The binder covers a mostly helical surface of a bacterial polymerase nucleotidyl transferase domain-containing protein. Leucine, phenylalanine and tyrosine side chains lie there among charged and polar groups, some contributed by neighboring loops and a strand.

Target sequence: MEQKEILEGLRVYKKRFSKQYGILDIGVFGSVARGDYDNESDVDIVVRLQKQDLFLLAGLKYDLEETFHRSIDIVAYRDTMNPFLKKRIDREAVYV

Starting binder, a 64-residue minibinder with three helices: MKYSKKEVFELMDEGYELGYEENKDKFSKEDLKKAKKGVELIKRKVTEDNLDEQGEQYLAYFNQ

Predicted complex (target, then binder):
């Protein structure tokens, strides 16, 4: 699955479900964002939610794994998140 | 290492329950089941090598 296909699927998902989950932004980072992915790697997803909520985050993870048929690592973006991860996401992330 | 695997799973379960109480009236029963399955998927990703990261990530759900 190419980066373009992942981003387009994520764009469609955001359009359909952003109100339900309170999605302010959603994007990819890591190998998919850099373009050095392999098809067996997890897809690293960053999401900014209106409310920090594990129930919503878990639902998103399930939906996205069902949508892409791939393992998803999902991270909620927070100002107070791990600073090294935050810096990596700020540098690498491709939002839809 | 700050967290045991048991402690990380307890944090995940507690975070899920807090979110469930806030969202149960907004979602269908099927969608509620999806979130529970999502927690199980997250638990399957927890390894001895990522316990501290997973614990730190989920503490925010208790300190809001």
């Amino acid at each position: 699955m190419e980066q373009k296909e992942i981003l387009e699927g994520l764009r469609v998902y955001k359009k359909r479900f952003s109100k339900q989950y309170g999605i302010l932004d959603i994007g990819v980072f890591g190998s998919v964002a850099r373009g050095d992915y392999d098809n067996e790697s997890d897809v690293d997803i960053v999401v900014r939610l209106q409310k920090q909520d594990l129930f919503l985050l878990a639902g998103l993870k399930y939906d996205l794994e069902e949508t892409f048929h791939r393992s998803i690592d999902i991270v909620a973006y927070r100002d107070t998140m791990n600073p090294f991860l935050k810096k990596r996401i700020d540098r690498e992330a491709v939002y839809v | 290492m700050k967290y045991s695997k048991k402690e990380v799973f307890e944090l995940m379960d507690e975070g899920y329950e807090l979110g469930y109480e806030e969202n149960k009236d907004k979602f269908s029963k099927e969608d509620l089941k999806k979130a529970k399955k999502g927690v199980e998927l997250i638990k399957r990703k927890v390894t001895e090598d990522n316990l501290d990261e997973q614990g730190e990530q989920y503490l925010a759900y208790f300190n809001q």

The site runs along the target's helical residues from Leu54 to Glu65 and also takes in Gln20, Tyr21, Asp42, Asp53, Ser71 and Asp73. All structures and binding outcomes here are computer predictions, not measurements. Each variant is built on and compared with the reference, the best design up to that point.

## Variant 1: Ala35Leu and Ile42Tyr

In binder helix 2, Ala35 rests against target Phe55, and Ile42 against target Ala58 and Lys61. Where Ala35Leu and Ile42Tyr are made, predicted affinity falls steeply. The binder can no longer be placed reliably on the target. Both mutations add bulk to the contact face, so crowding is plausible, though neither can be singled out. The starting design remains the reference.

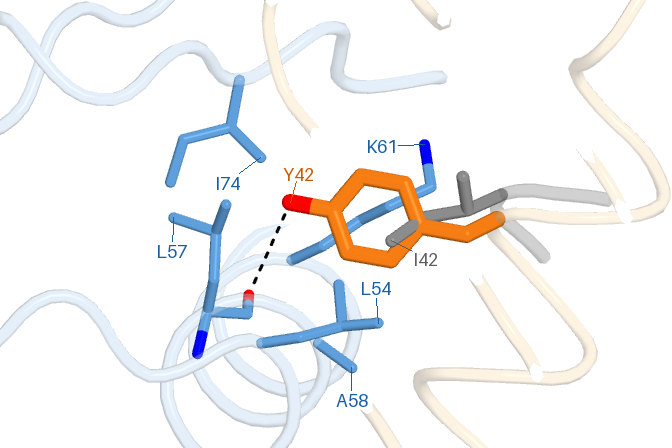
Ile42Tyr, with the old side chain in gray, the new one in orange, and target Leu54, Leu57, Ala58, Lys61 and Ile74 in blue. Throughout, dashed lines are the polar contacts of just the one model drawn; the text goes by what most predictions agree on, which may be fewer bonds.

## Variant 2: Phe27Leu and Ala60Lys

Binder loop residue Phe27 nestles among target Gln20, Tyr21, Phe55 and Leu56, while Ala60 in helix 3 meets target Arg78. Binding is evaluated for Phe27Leu with Ala60Lys, and the pair is predicted to hurt it. Leu27 only grazes target Gln20 and Leu56, Lys60 finds no lasting partner, and binder Lys34 loses its salt bridge to target Asp63. Leucine may underfill the ring's space, or lysine may be unwelcome near an arginine. Neither is kept.

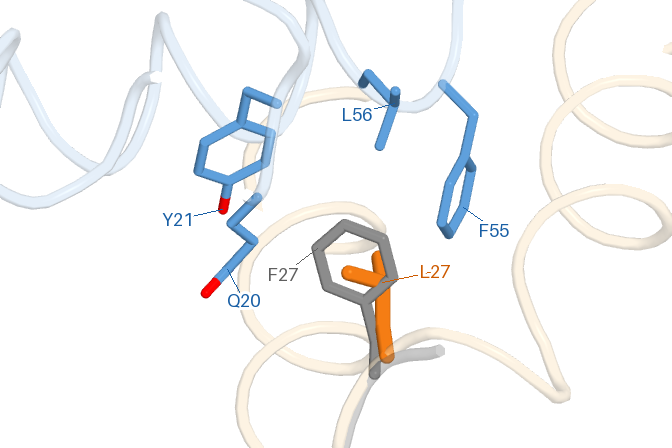
Phe27Leu beside target Gln20, Tyr21, Phe55 and Leu56.

## Variant 3: Glu22Gln and Lys45Asn

Glu22 in binder helix 1 pairs with target Lys51 but lies near target Asp53. Lys45 in helix 2 forms salt bridges with target Asp42 and Asp73 and a hydrogen bond with Ser71, close to target Lys61. The predicted affinity conferred by Glu22Gln and Lys45Asn roughly equals that of the reference, which stays.

Gln22 now hydrogen-bonds to target Lys51, and Asn45 to target Lys61. Each amide gives up attraction and repulsion together, so the effects may cancel. New helix 3 contacts with target Ala76, Arg78 and Leu85 could also compensate.

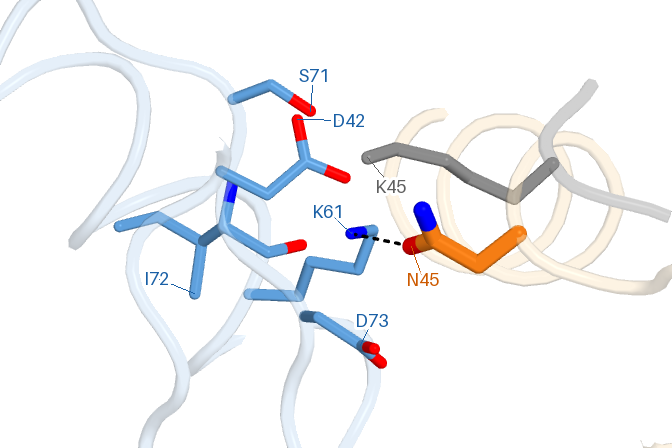
Lys45Asn with target Asp42, Lys61, Ser71 and Asp73.

## Variant 4: Tyr16Asp and Gln64Ser

Tyr16 in binder helix 1 leans on target Phe55, and the terminal Gln64 touches target Gln52. Binding-wise, the Tyr16Asp and Gln64Ser variant is predicted to be severely impaired. It yields no dependable complex and is dropped. A carboxylate is a poor partner for a phenyl ring, which makes Asp16 the likelier cause, although the serine's share is unknown.

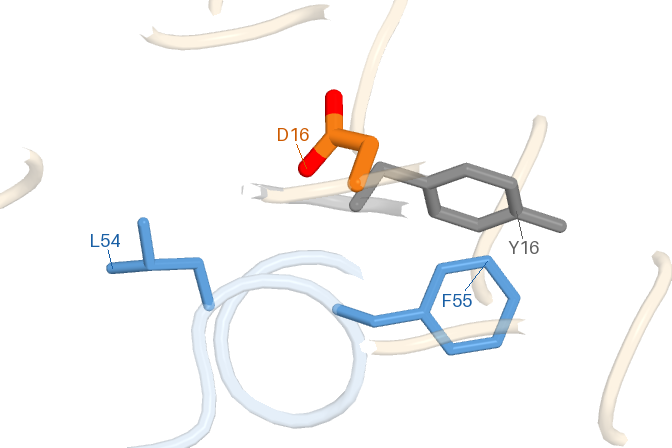
Tyr16Asp next to target Leu54 and Phe55.

## Variant 5: Lys34Tyr

Lys34 in binder helix 2 lies along target Tyr62 and forms a salt bridge with Asp63. The prediction is that the Lys34Tyr variant will lose much of its affinity for the target. Its placement becomes uncertain, and the reference stands. Tyrosine cannot supply the charge, and its rigid ring may not fit where a flexible chain does.

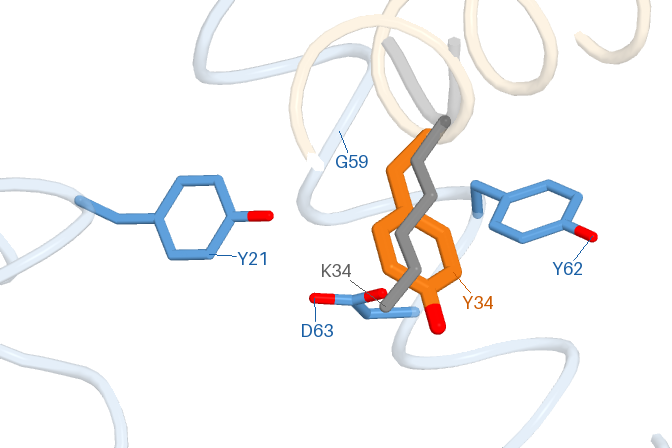
Lys34Tyr overlaid on the reference pose, with target Tyr21, Gly59, Tyr62 and Asp63.

## Variant 6: Asn23Thr and Ala35Ile

Asn23 in binder helix 1 hydrogen-bonds to target Asp53 and contacts Phe55 and Leu56; binder Ala35 also meets Phe55. Swapped into the reference, Asn23Thr and Ala35Ile impair modelled binding. Thr23 only brushes target Asp53 and Phe55, while Ile35 keeps Phe55 and reaches target Gly59. The lost asparagine contacts may be responsible, or the branched isoleucine may fit too tightly. Both are set aside.

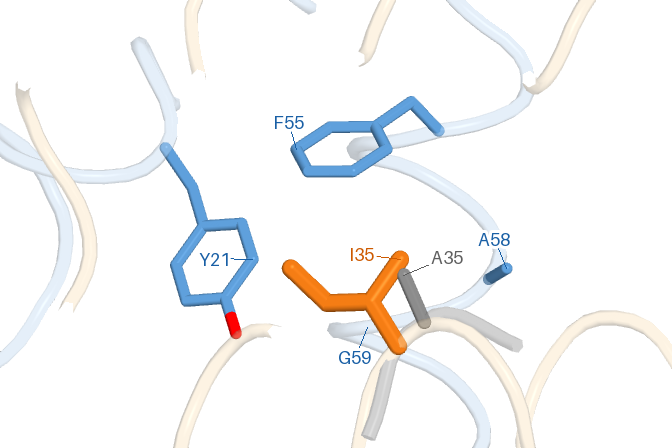
Ala35Ile among target Tyr21, Phe55, Ala58 and Gly59.

## Variant 7: Gly19Trp

Gly19 in binder helix 1 hardly reaches target Asp53 and Phe55. Where Gly19Trp is made, this binder's predicted affinity climbs. The indole lies against both residues and hydrogen-bonds to Asp53, probably filling vacant space with a group that suits both an aromatic and an acidic neighbor.

The binder also shifts. Its Asp31 gains a hydrogen bond to target Tyr21, its Tyr20 leaves target Phe55, and its Glu22 parts from target Lys51. Trp19 enters the reference.

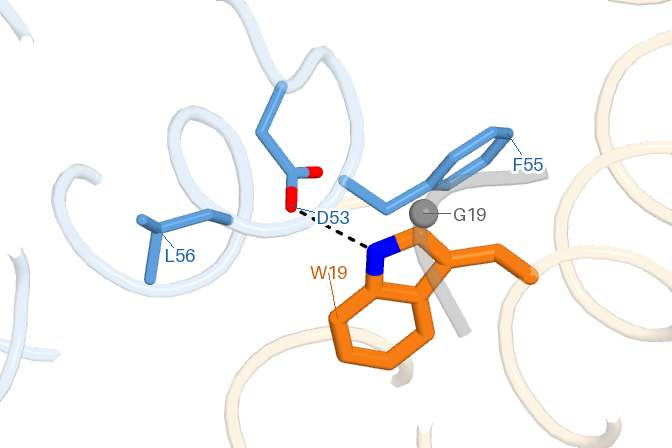
Gly19Trp with target Asp53, Phe55 and Leu56.

## Variant 8: Gly38Val

Gly38 in binder helix 2 makes only glancing contact with target Ala58 and Tyr62. Binding is evaluated for Gly38Val, which is predicted to hurt it badly. No trustworthy bound arrangement emerges, so glycine stays. The binder and target helices probably pass too closely here for a branched side chain: sparse contact at a glycine need not mean spare room.

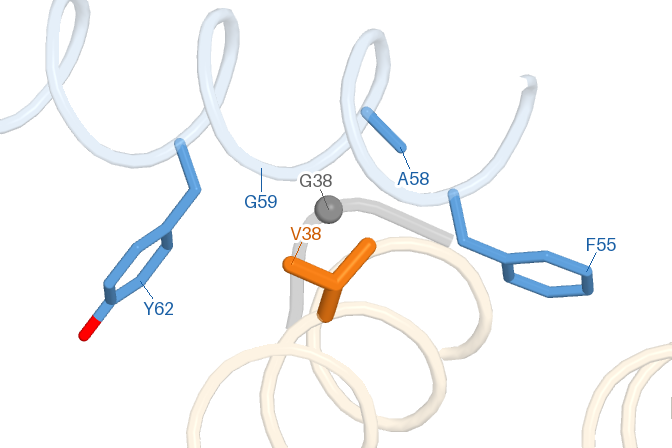
Gly38Val with target Phe55, Ala58, Gly59 and Tyr62.

## Variant 9: Lys34Tyr and Tyr61Phe

Binder Lys34 contacts target Tyr62 and pairs with Asp63, while Tyr61 in helix 3 now sits against target Phe55. The computed affinity conferred by Lys34Tyr and Tyr61Phe trails far behind that of the reference. The complex is poorly defined, and neither mutation is retained. Lys34Tyr alone behaves the same way in variant 5, so it probably suffices to explain this.

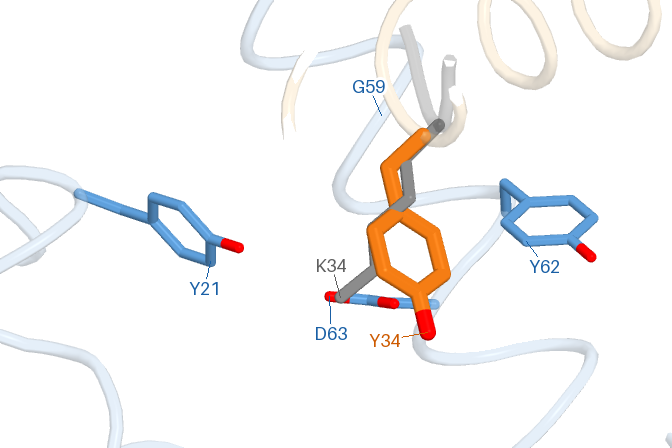
Lys34Tyr laid onto the reference pose, near target Tyr21, Gly59, Tyr62 and Asp63.

## Variant 10: Lys5Glu and Tyr20Lys

Neither Lys5 nor Tyr20, both in binder helix 1, consistently touches the target in the reference. Binding-wise, the Lys5Glu and Tyr20Lys variant is predicted to be improved. The new side chains also stay off the target, although binder Lys45 is no longer close to the like charge of target Lys61. Direct contacts at the mutated positions do not explain the gain. Both mutations are carried forward.

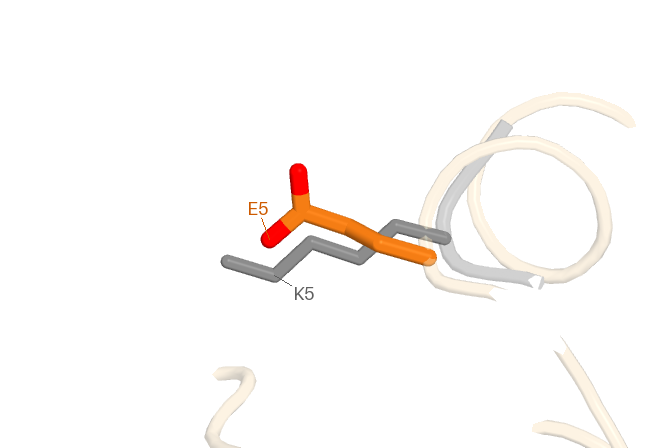
Lys5Glu, with no target residue near enough to draw.

## Variant 11: Asp31Asn and Tyr61Phe

Asp31 in binder helix 2 hydrogen-bonds to target Gln20 and Tyr21, and binder Tyr61 touches target Phe55. The Asp31Asn and Tyr61Phe variant is expected to lose a great deal of affinity. Asn31 keeps the hydrogen bond to Tyr21 but loses its packing there and the bond to Gln20, whereas Phe61 still meets Phe55. This points to the carboxylate, a stronger hydrogen-bond acceptor than an amide, without clearing Phe61. The reference is unchanged.

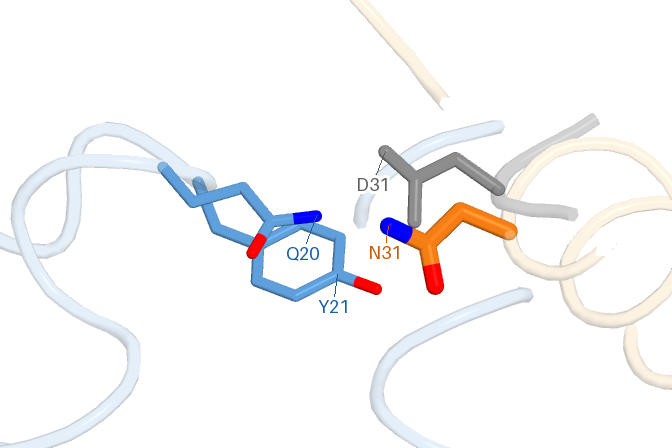
Asp31Asn beside target Gln20 and Tyr21.

## Variant 12: Trp19Tyr and Leu41Ala

Binder Trp19 engages target Asp53 and Phe55, and Leu41 in helix 2 lies across target Lys61 and Tyr62. Swapped into the reference, Trp19Tyr and Leu41Ala weaken predicted binding. Tyr19 reproduces the tryptophan's contacts, but Ala41 scarcely reaches target Lys61 and Glu65, and binder Phe27 loses target Leu56. Reduced nonpolar packing at position 41 seems the likelier cause. The pair is discarded.

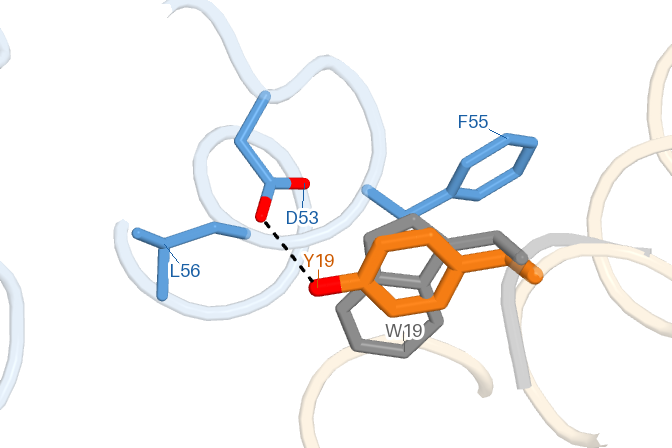
Trp19Tyr with target Asp53, Phe55 and Leu56.

## Variant 13: Gly38Phe and Lys45Thr

Binder Gly38 skims target Ala58, Lys61 and Tyr62, while binder Lys45 pairs with target Asp42 and hydrogen-bonds to Ser71. Where Gly38Phe and Lys45Thr are made, computed affinity drops sharply. The binder finds no settled position, and the reference holds. Variant 3 tolerates losing Lys45, whereas valine alone at position 38 is disruptive, so a clash from the phenyl ring is the probable reason.

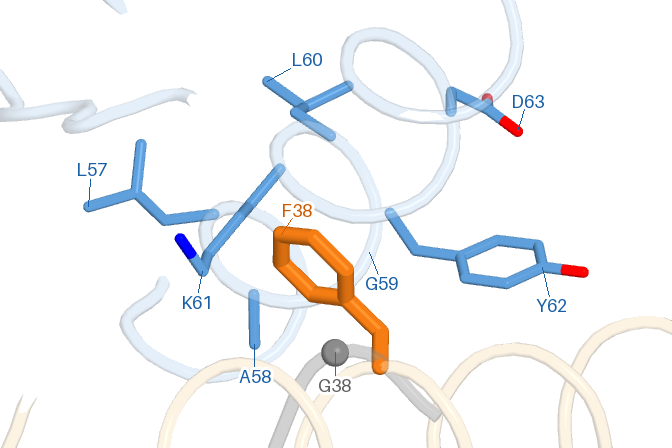
Gly38Phe overlaid on the reference pose, along target Leu57 through Asp63.

## Variant 14: Trp19Arg and Lys34Phe

Binder Trp19 covers target Asp53 and Phe55, and binder Lys34 spans target Tyr62 and Asp63. Evaluated together, Trp19Arg and Lys34Phe are predicted to hurt binding severely. No reliable contacts can be read, and neither is adopted. Phe34 resembles the earlier tyrosine in trading a flexible, charged chain for a ring, and losing the indole may add to the cost.

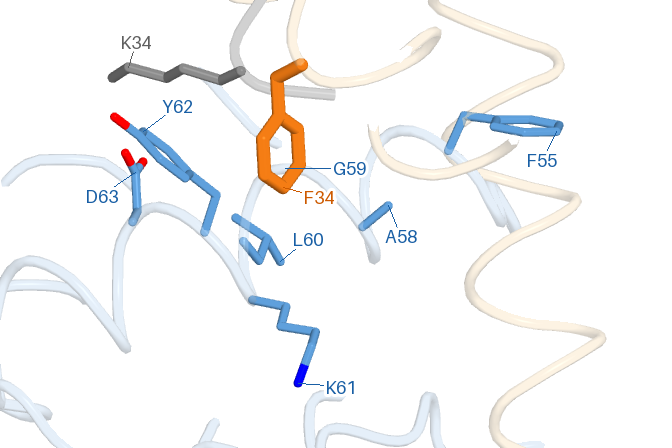
Lys34Phe laid onto the reference pose, with target Phe55 and Ala58 through Asp63.

## Variant 15: Trp19Tyr and Lys26Ser

Binder Trp19 hydrogen-bonds to target Asp53 beside Phe55, and Lys26 in helix 1 sits near the like charge of target Lys51. The modelled affinity conferred by Trp19Tyr and Lys26Ser about matches that of the reference, which is retained. Tyr19 again keeps the hydrogen bond and packing, while Ser26 makes no lasting contact. Tyrosine appears an adequate substitute, further implicating Leu41Ala in variant 12, though relief of repulsion at position 26 could mask a cost.

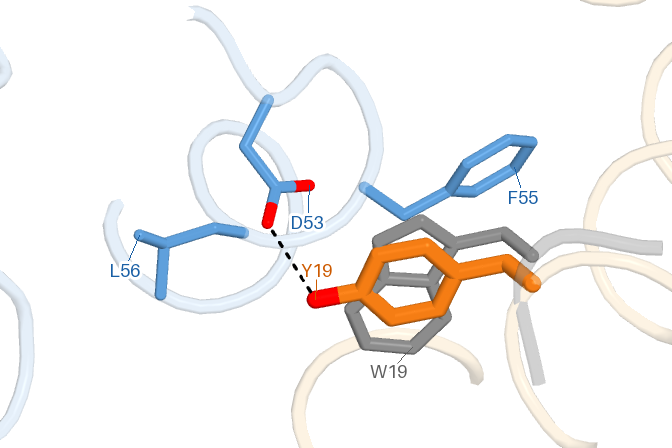
Trp19Tyr next to target Asp53, Phe55 and Leu56.

## Variant 16: Tyr16Ile and Lys37His

Binder Tyr16 contacts target Phe55, and Lys37 in helix 2 rests on target Tyr62. The Tyr16Ile and Lys37His variant is expected to keep roughly the affinity of the reference. Both replacements hold the same partners, suggesting that position 16 needs nonpolar surface more than a ring, and position 37 packing more than charge. Neither is carried forward.

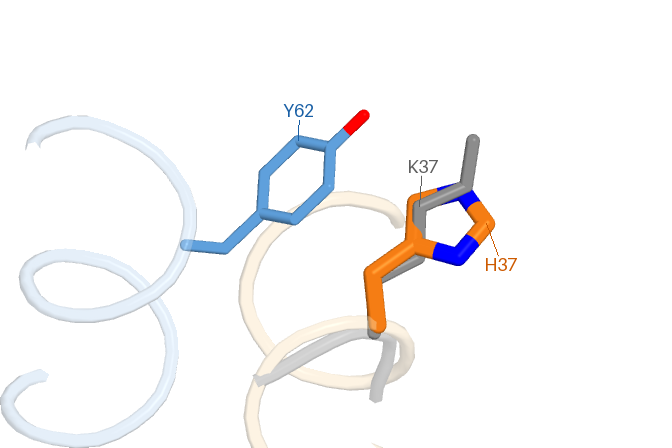
Lys37His beside target Tyr62.

## Variant 17: Lys45Arg

Binder Lys45 has a salt bridge to target Asp42 and a hydrogen bond to Ser71. Swapped into the reference, Lys45Arg does not appreciably alter predicted binding. Arginine pairs with target Asp42 and Asp73, but loses Ser71 and approaches the positive target Lys61. The gains and losses plausibly balance, and lysine stays.

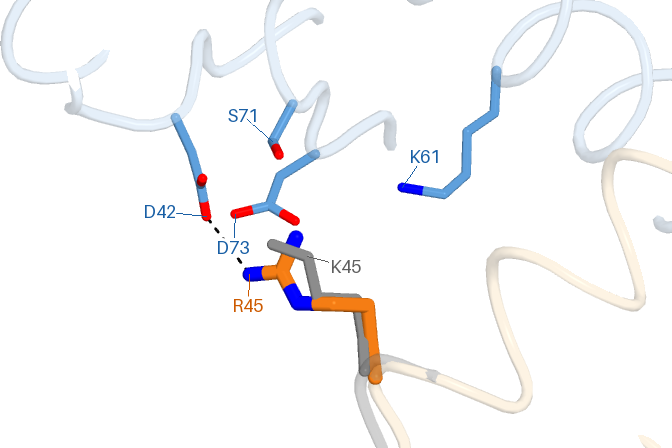
Lys45Arg among target Asp42, Lys61, Ser71 and Asp73.

## Variant 18: Lys26Ile and Tyr61Val

Binder Lys26 lies near target Lys51, and binder Tyr61 against target Phe55. Binding-wise, the Lys26Ile and Tyr61Val variant is computed to be improved. Ile26 has no persistent target contact, and the smaller Val61 still reaches Phe55. Removing repulsion may help, but Lys26Ser also removes it with no net gain in variant 15, so a neater fit of valine is another candidate. The two cannot be separated, and both join the reference.

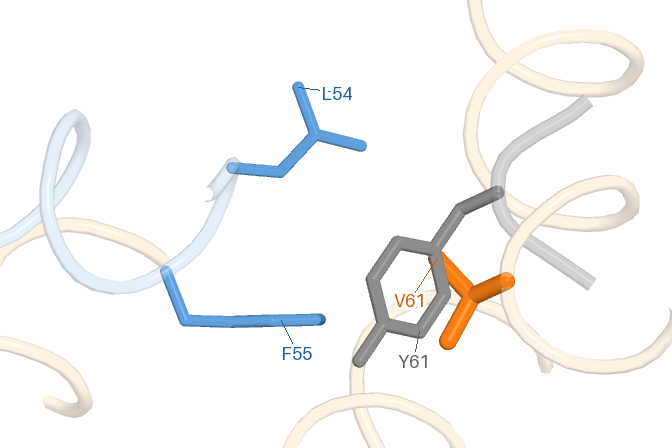
Tyr61Val with target Leu54 and Phe55.

## The resulting design

Variant 18 is the best design overall. It carries Lys5Glu, Gly19Trp, Tyr20Lys, Lys26Ile and Tyr61Val, and is predicted to bind far better than the start, with a confidently modelled interface.

Final sequence: MKYSEKEVFELMDEGYELWKEENKDIFSKEDLKKAKKGVELIKRKVTEDNLDEQGEQYLAVFNQ

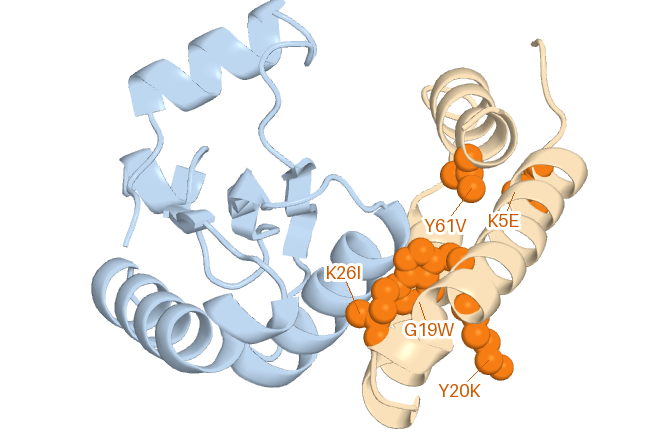
The whole final complex, with the target in pale blue, the binder in pale orange, and side chains that differ from the start as orange spheres.

## What this target wants from a binder

The predictions favor a nonpolar enclosure around target Phe55, formed here by binder Tyr16, Trp19, Ala35, Val39, Tyr58 and Val61, with Phe27 covering the adjacent target Leu56. Position 19 is best served by an aromatic side chain that can also hydrogen-bond to target Asp53. Aliphatic side chains are accommodated at positions 16 and 61.

Along binder helix 2, they favor Asp31 facing target Gln20 and Tyr21, Lys34 paired with target Asp63, and a leucine at 41 across target Lys61 and Tyr62. Small residues appear to suit the stretch between, with alanine at 35 and glycine at 38. Binder positions 22, 37 and 45 look more tolerant of polar substitutions.

The clearest things to avoid, each supported by a single mutation, are added bulk at binder position 38 and an aromatic ring in place of Lys34. Paired mutations argue more tentatively against an acid at 16, larger side chains at 35 or 42, smaller ones at 27 or 41, and neutralizing Asp31.